# Mutating a minibinder against a DUF503 protein

Our target was a DUF503 domain-containing protein from Aquificaceae.

Target sequence: MVVGVLMVELFMPENSSLKEKRYYMRSIKDRLRNQFNVSVAEIDHQDKWQRSSIAVVCAGSEYSYVQETLGKVRNFLDRNFPELIMSFKDKYLTPDM

Starting binder: MSKKEKLKSQIVKLLEKIVKKMREEKDEEIPKKIFKGLMGLQEPFQKVSKDPSVENLKKLLKELKKLAKKFGIDVSDIEFEEEQ

Nothing was measured in a lab: every structure and every effect on binding here was a computed prediction.

## Design 1: M22I and R23K

We begin with M22I and R23K, whose predicted effect was unfavorable for binding. Both sat in the binder's first helix, where they introduced a branched hydrophobe and a different positive side chain. Neither this variant nor the starting binder could be placed reliably on the target, so we had no contacts to explain the drop. The starting binder remained the template, by which I mean the best design so far.

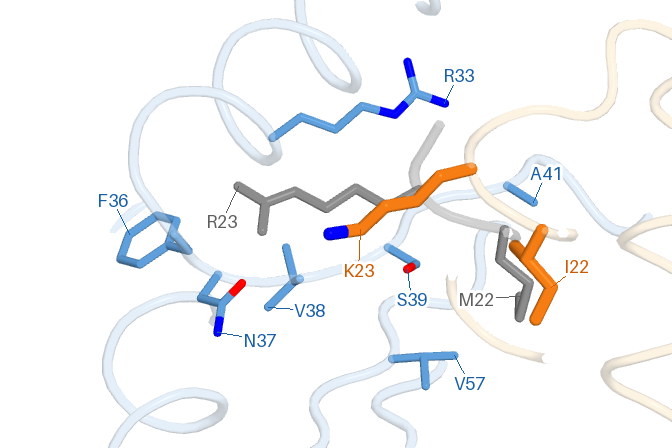
R23K and M22I near target Arg33, Asn37, Ser39 and Val57, with old side chains in gray, new ones in orange and target residues in blue. These views use one predicted model apiece and draw its polar contacts as dashes; the text counts only contacts that most of the models share.

## Design 2: K8I and L15F

The variant with K8I and L15F showed poorer predicted binding. These mutations made the first helix more hydrophobic, removing a charge and adding an aromatic ring. Again no dependable binding mode emerged, leaving the cause open, and neither mutation was kept.

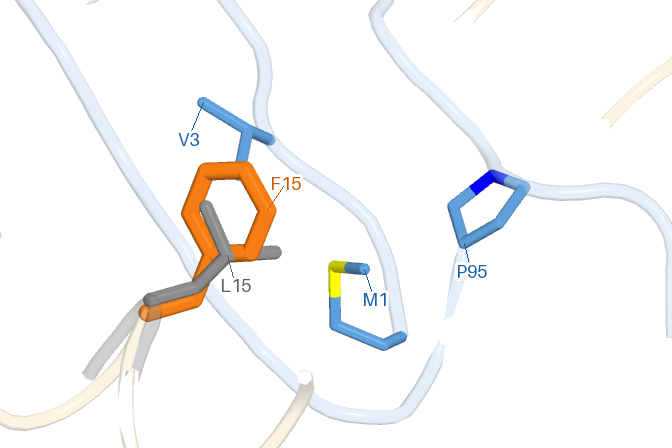
L15F with target Met1, Val3 and Pro95.

## Design 3: K8E, L15I, F35L and F45I

For binding to the target, the combination of K8E, L15I, F35L and F45I was predicted to be harmful. In the first helix, a charge was reversed and a leucine became its isomer; in the second, aromatic rings gave way to smaller aliphatic groups. The binder's position was still uncertain, so I cannot single out a cause. The template stayed the same.

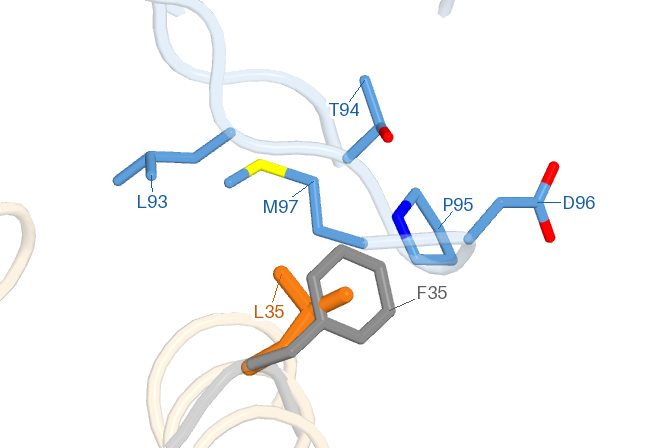
F35L with target Leu93 through Met97, the old binder superimposed on the new pose.

## Design 4: Q42D and S49R

The binder with Q42D and S49R was predicted to outbind the template, and now we had a credible complex to look at. On the second helix, the new Asp42 formed a salt bridge with the target's Lys91, something a neutral glutamine could not do. Farther along, Arg49 just grazed target Tyr92 and Thr94. The charge pair may have helped fix the binder's orientation, although the mutations arrived together and I cannot divide the credit. Both went into the template.

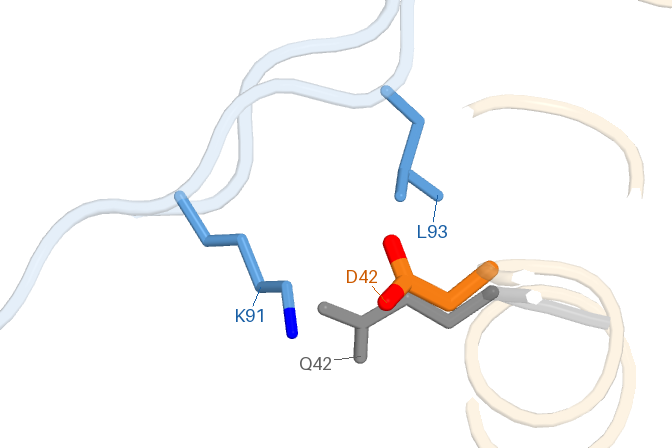
Q42D with target Lys91 and Leu93.

## Design 5: F35L and R49A

With F35L and R49A, predicted binding deteriorated relative to the template. The binder's Phe35, in the second helix, had rested on a hydrophobic patch of the target's strands, made of Val5, Ile43, Ala55 and Val57. Its Arg49 had only a glancing contact with target Tyr92 and Thr94. Once both were shortened, the binder no longer had a well-defined position. Either change could have been responsible, and both were dropped.

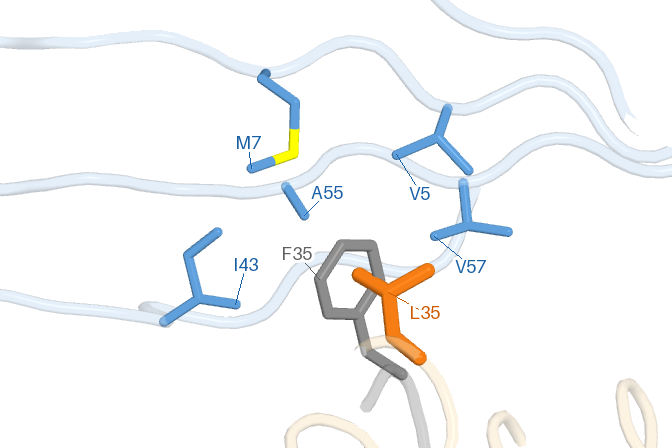
F35L with target Val5, Met7, Ile43, Ala55 and Val57.

## Design 6: K8R, E16D, F35E and D42K

The predicted effect of K8R, E16D, F35E and D42K was strongly unfavorable for binding. The first-helix mutations were conservative: Lys8 had brushed the target's Asp96, and Glu16 had lain against its Met1. The others were drastic, putting an acid where Phe35 had covered the hydrophobic patch and a positive charge where Asp42 had paired with target Lys91. I would suspect those, but no trustworthy complex remained to check. We kept the template.

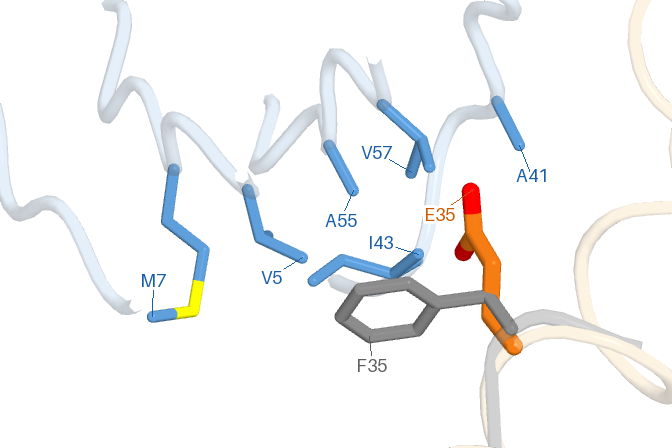
F35E with target Val5, Ile43, Ala55 and Val57, the variant superimposed on the earlier design's pose.

## Design 7: L15K and L38Q

The variant carrying L15K and L38Q showed much poorer predicted binding. The binder's Leu15 had packed against target Val3, while Leu38, on the second helix, had lightly touched target Leu93. Lysine and glutamine have polar tips that are costly to bury, which may be why the binding mode became uncertain. Both leucines stayed.

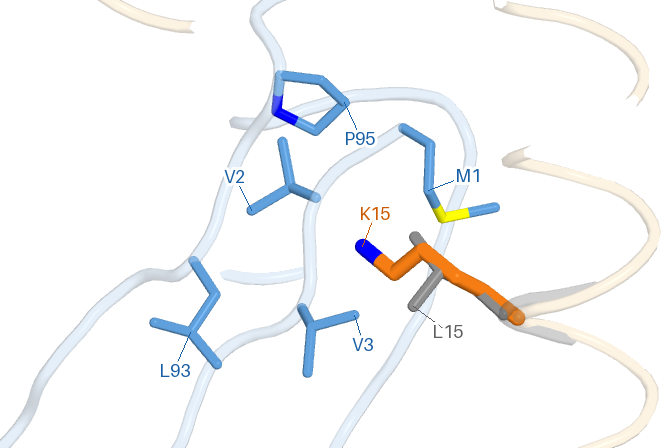
L15K with target Met1, Val3, Leu93 and Pro95, the variant overlaid on the earlier design's pose.

## Design 8: F45L

For binding to the target, F45L was predicted to be essentially inconsequential. Phe45, in the binder's second helix, had packed on Leu93 and Thr94 near the target's C-terminus. Leucine kept the Leu93 contact and reached Pro95 in place of Thr94. So a sizable hydrophobe seemed sufficient here, with or without a ring. With no clear gain, the template retained phenylalanine.

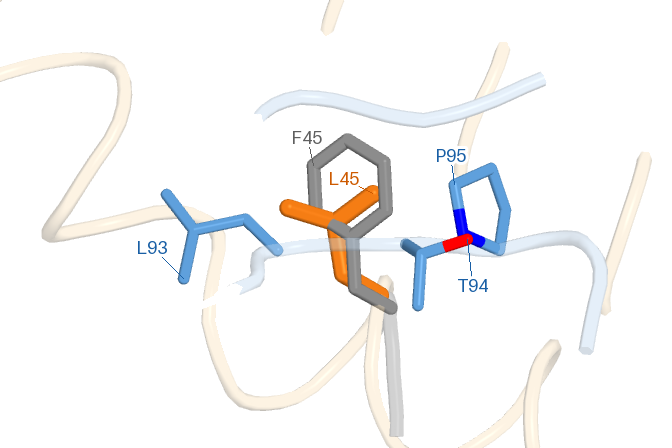
F45L with target Leu93, Thr94 and Pro95.

## Design 9: F35N

The binder with F35N was predicted to fall far short of the template. A small polar amide replaced the ring that had covered target Val5, Ile43, Ala55 and Val57, and the binder could no longer be placed with confidence. Those side chains offer asparagine no hydrogen-bond partners. Since this mutation came alone, it gave us good reason to infer that position 35 needed a nonpolar residue. It was discarded.

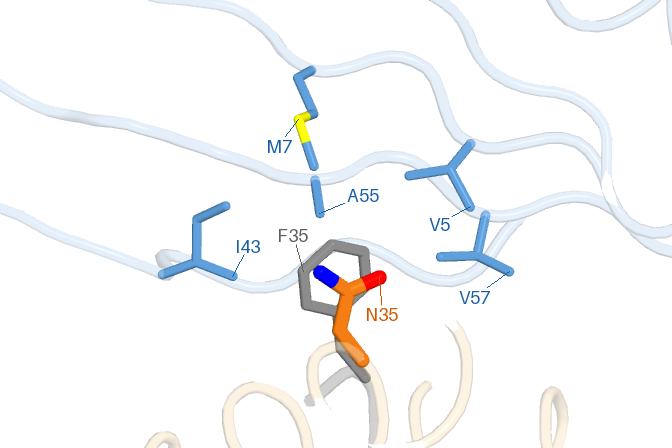
F35N with target Val5, Met7, Ile43, Ala55 and Val57.

## Design 10: F35I

With F35I, predicted binding improved greatly over the template. Notice that isoleucine itself touched less of the target, keeping Val57 but giving up the ring's contacts with Val5, Ile43 and Ala55. The gains appeared elsewhere on the binder. Arg23 hydrogen-bonded to the backbone of target Ala59, Lys32 packed on target Ala41, and Met39 reached target Val5.

My reading is that a more compact side chain, still hydrophobic, let the helices settle better against the strands. This design became the template.

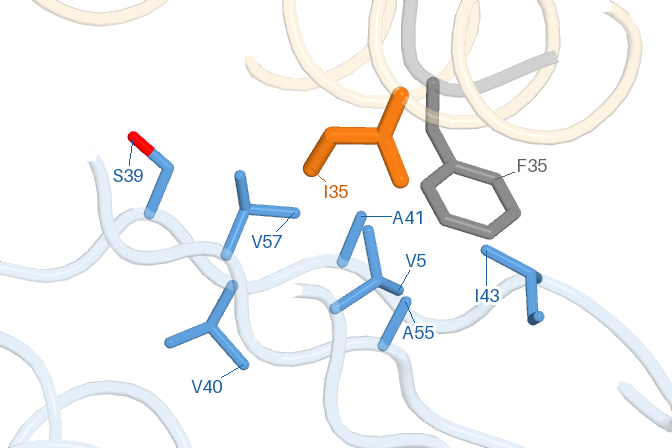
F35I with target Val5, Ala41, Ile43, Ala55 and Val57.

## Design 11: L15Y

The predicted effect of L15Y was very unfavorable for binding. In this template, Leu15 on the binder's first helix lay against the target's Met1. With tyrosine there, no reliable arrangement was found. Perhaps the rigid ring and its hydroxyl did not fit a space suited to leucine. We went on with Leu15.

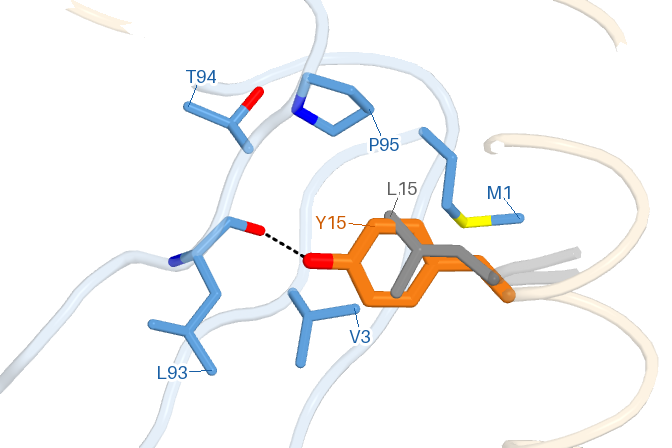
L15Y with target Met1, Val3, Leu93 and Pro95.

## Design 12: L15G and F45R

The variant with L15G and F45R showed far poorer predicted binding. Glycine removed the side chain that had met target Met1, and it also tends to destabilize helices. Arginine brought a charge to the spot where Phe45 had packed on target Leu93 and Thr94. The complex became uncertain, plausibly through both changes, and neither was carried forward.

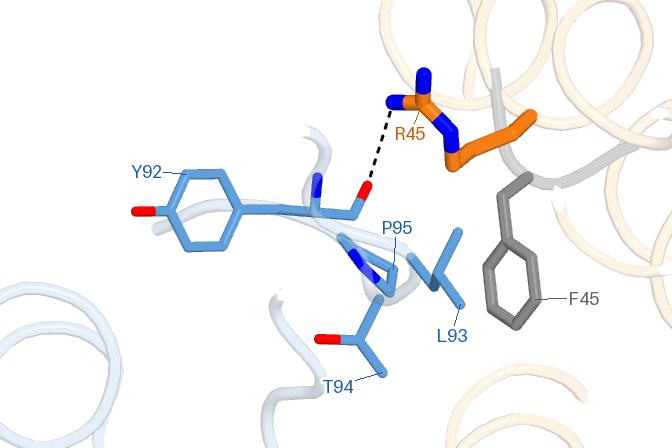
F45R with target Tyr92, Leu93, Thr94 and Pro95.

## Design 13: M22I, R23K, M39L and K66A

For binding to the target, the set M22I, R23K, M39L and K66A was predicted to be beneficial. The mutated residues themselves gave little hint why. Met22 had packed on target Ser39 and Val57, whereas Ile22 only skimmed Ser39. Lys23 lost arginine's hydrogen bond to target Ala59 and merely brushed target Asn37 and Ser39. On the second helix, Leu39 kept methionine's contacts with target Val5 and Met7 but not Ile43. Position 66, in the third helix, made no lasting contact before or after.

Around them, the interface shifted. Binder Val19 gained target Val3, binder Ile35 gained target Ala55, and binder Lys32 moved from target Ala41 to Ile43, while binder Glu28 lost a salt bridge to target Arg33. The extra packing may have outweighed the losses. Recall that M22I and R23K had fared worse in the starting binder; here the background and accompanying mutations differed, and I cannot say whether that pair helped. All four entered the template.

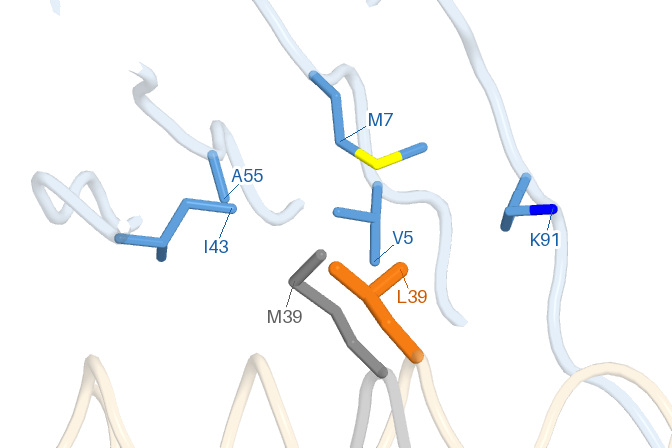
M39L with target Val5, Met7, Ile43, Ala55 and Lys91.

## Design 14: E28Y

The binder with E28Y was predicted to underperform the template. Glu28, early in the binder's second helix, had formed a salt bridge with Lys29 on a target helix. Tyrosine lacked the charge and found no steady contact in exchange. That suggested this basic edge of the site preferred an acid, and Glu28 was retained.

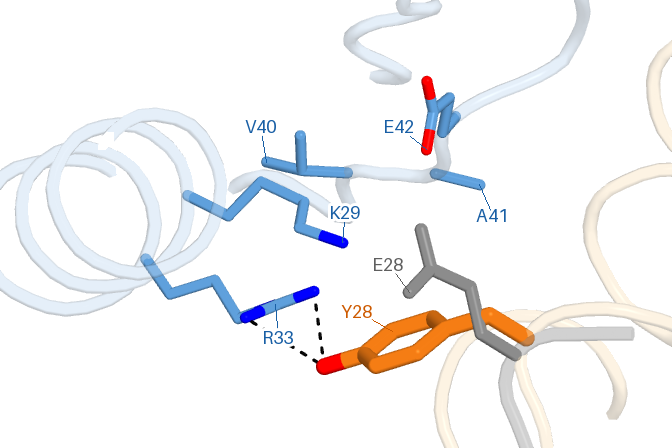
E28Y with target Lys29, Arg33, Ala41 and Glu42.

## Design 15: D42K

With D42K alone, predicted binding deteriorated relative to the template. The binder's Asp42 had both packed against target Lys91 and formed a salt bridge with it. Lysine still packed there, but now positive charge faced positive charge. Because the packing survived, electrostatics was the likely explanation. The aspartate stayed.

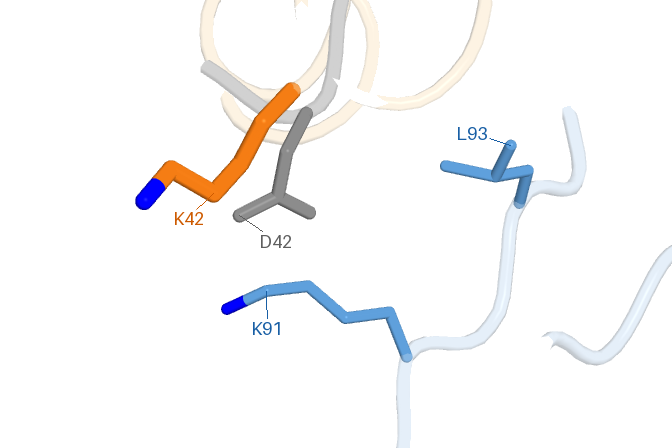
D42K with target Lys91 and Leu93.

## Design 16: F45R

The predicted effect of F45R on its own was strongly unfavorable for binding. Arginine still touched target Leu93 and even hydrogen-bonded to the backbone of target Tyr92, but it lost phenylalanine's packing on Thr94. Farther away, binder Val19 came off target Met1, and binder Leu39 came off target Val5. Since leucine had been tolerated here, I infer that the position needed a nonpolar side chain, and that a new hydrogen bond could not pay for the disturbed packing. We kept Phe45.

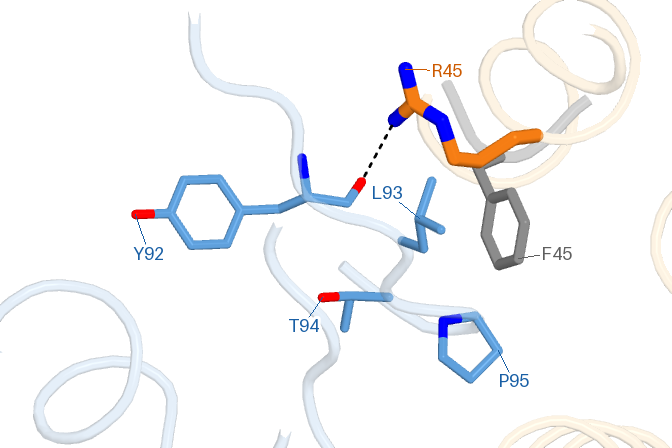
F45R with target Tyr92, Leu93, Thr94 and Pro95.

## Design 17: P31K

The P31K variant showed better predicted binding. Pro31, in the binder's second helix, had made only slight contact with target Ala41, and lysine packed against it properly. Binder Glu28 also regained its salt bridge to target Arg33. There were apparent costs: Lys31 sat near that same positive Arg33, and binder Ile35 lost target Ala55. The added contacts, perhaps with a more regular helix once proline was gone, may have outweighed them. This became the template.

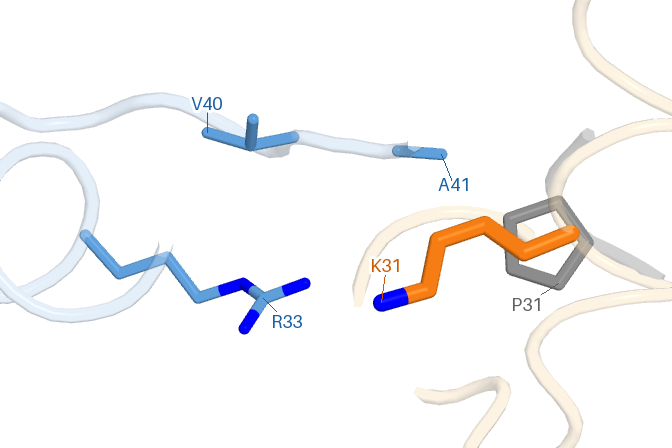
P31K with target Arg33, Val40 and Ala41.

## Design 18: D51K

For binding to the target, D51K was predicted to make little difference. Position 51 lay in a binder loop, and neither aspartate nor lysine made any persistent contact with the target. Reversing a charge presumably mattered little without a partner nearby. The template was unchanged.

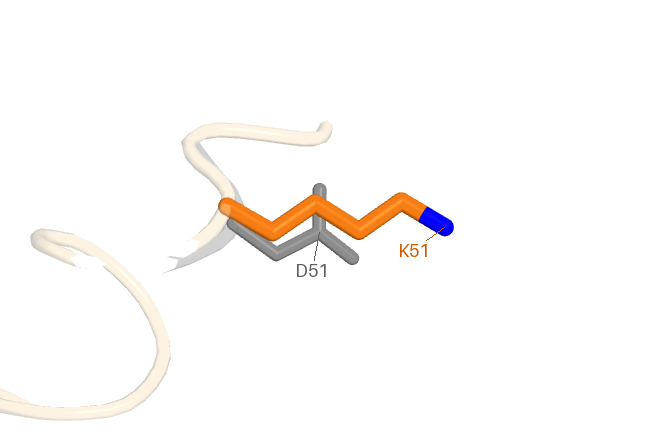
D51K, with no target residue close enough to be drawn.

## What this target wanted from a binder

The best design overall was design 17, which carried M22I, R23K, P31K, F35I, M39L, Q42D, S49R and K66A. It was predicted to bind far better than the starting binder, with a confidently modelled interface.

Final binder: MSKKEKLKSQIVKLLEKIVKKIKEEKDEEIKKKIIKGLLGLDEPFQKVRKDPSVENLKKLLKELKALAKKFGIDVSDIEFEEEQ

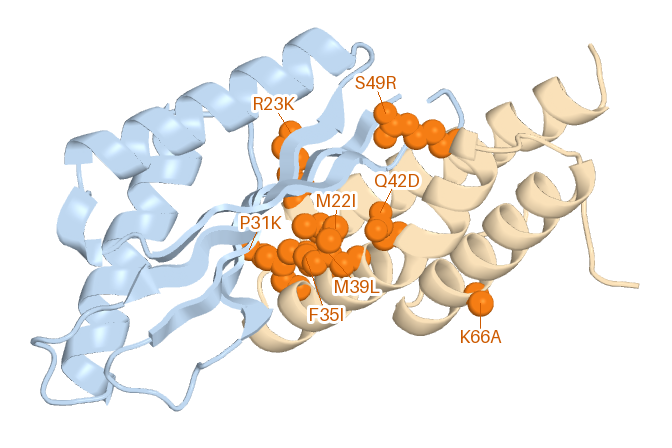
The whole final complex, with the target in pale blue, the binder in pale orange and side chains that differ from the start as orange spheres.

So what should we take away? The predictions favored a hydrophobic center, supplied largely by the binder's second helix. Ile35 met target Ile43 and Val57, Leu39 met target Val5 and Met7, and Leu38 and Phe45 met target Leu93. At position 35, compact isoleucine did much better than phenylalanine, while asparagine did much worse. At position 45, either phenylalanine or leucine served.

The first helix covered the target's terminal segments. Binder Val12, Leu15, Glu16 and Val19 gathered around target Met1, with Val19 also reaching Val3 and Ala59. Binder Lys8, Ile11 and Val12 lay against target Pro95. Every design that replaced Leu15 fared worse, although only tyrosine was tested alone.

At the edges, the predictions favored acids facing the target's basic residues: Glu28 opposite Lys29 and Arg33, and Asp42 opposite Lys91. Binder lysines contributed packing, Lys31 on target Ala41 and Lys32 and Lys36 on target Ile43. Binder Arg49 packed on target Met97 and hydrogen-bonded to its backbone, though its contribution was never isolated.

The changes to avoid, by these predictions, were polar or charged residues at binder positions 35 and 45, a bulky ring at 15, a positive charge at 42 and loss of the acid at 28.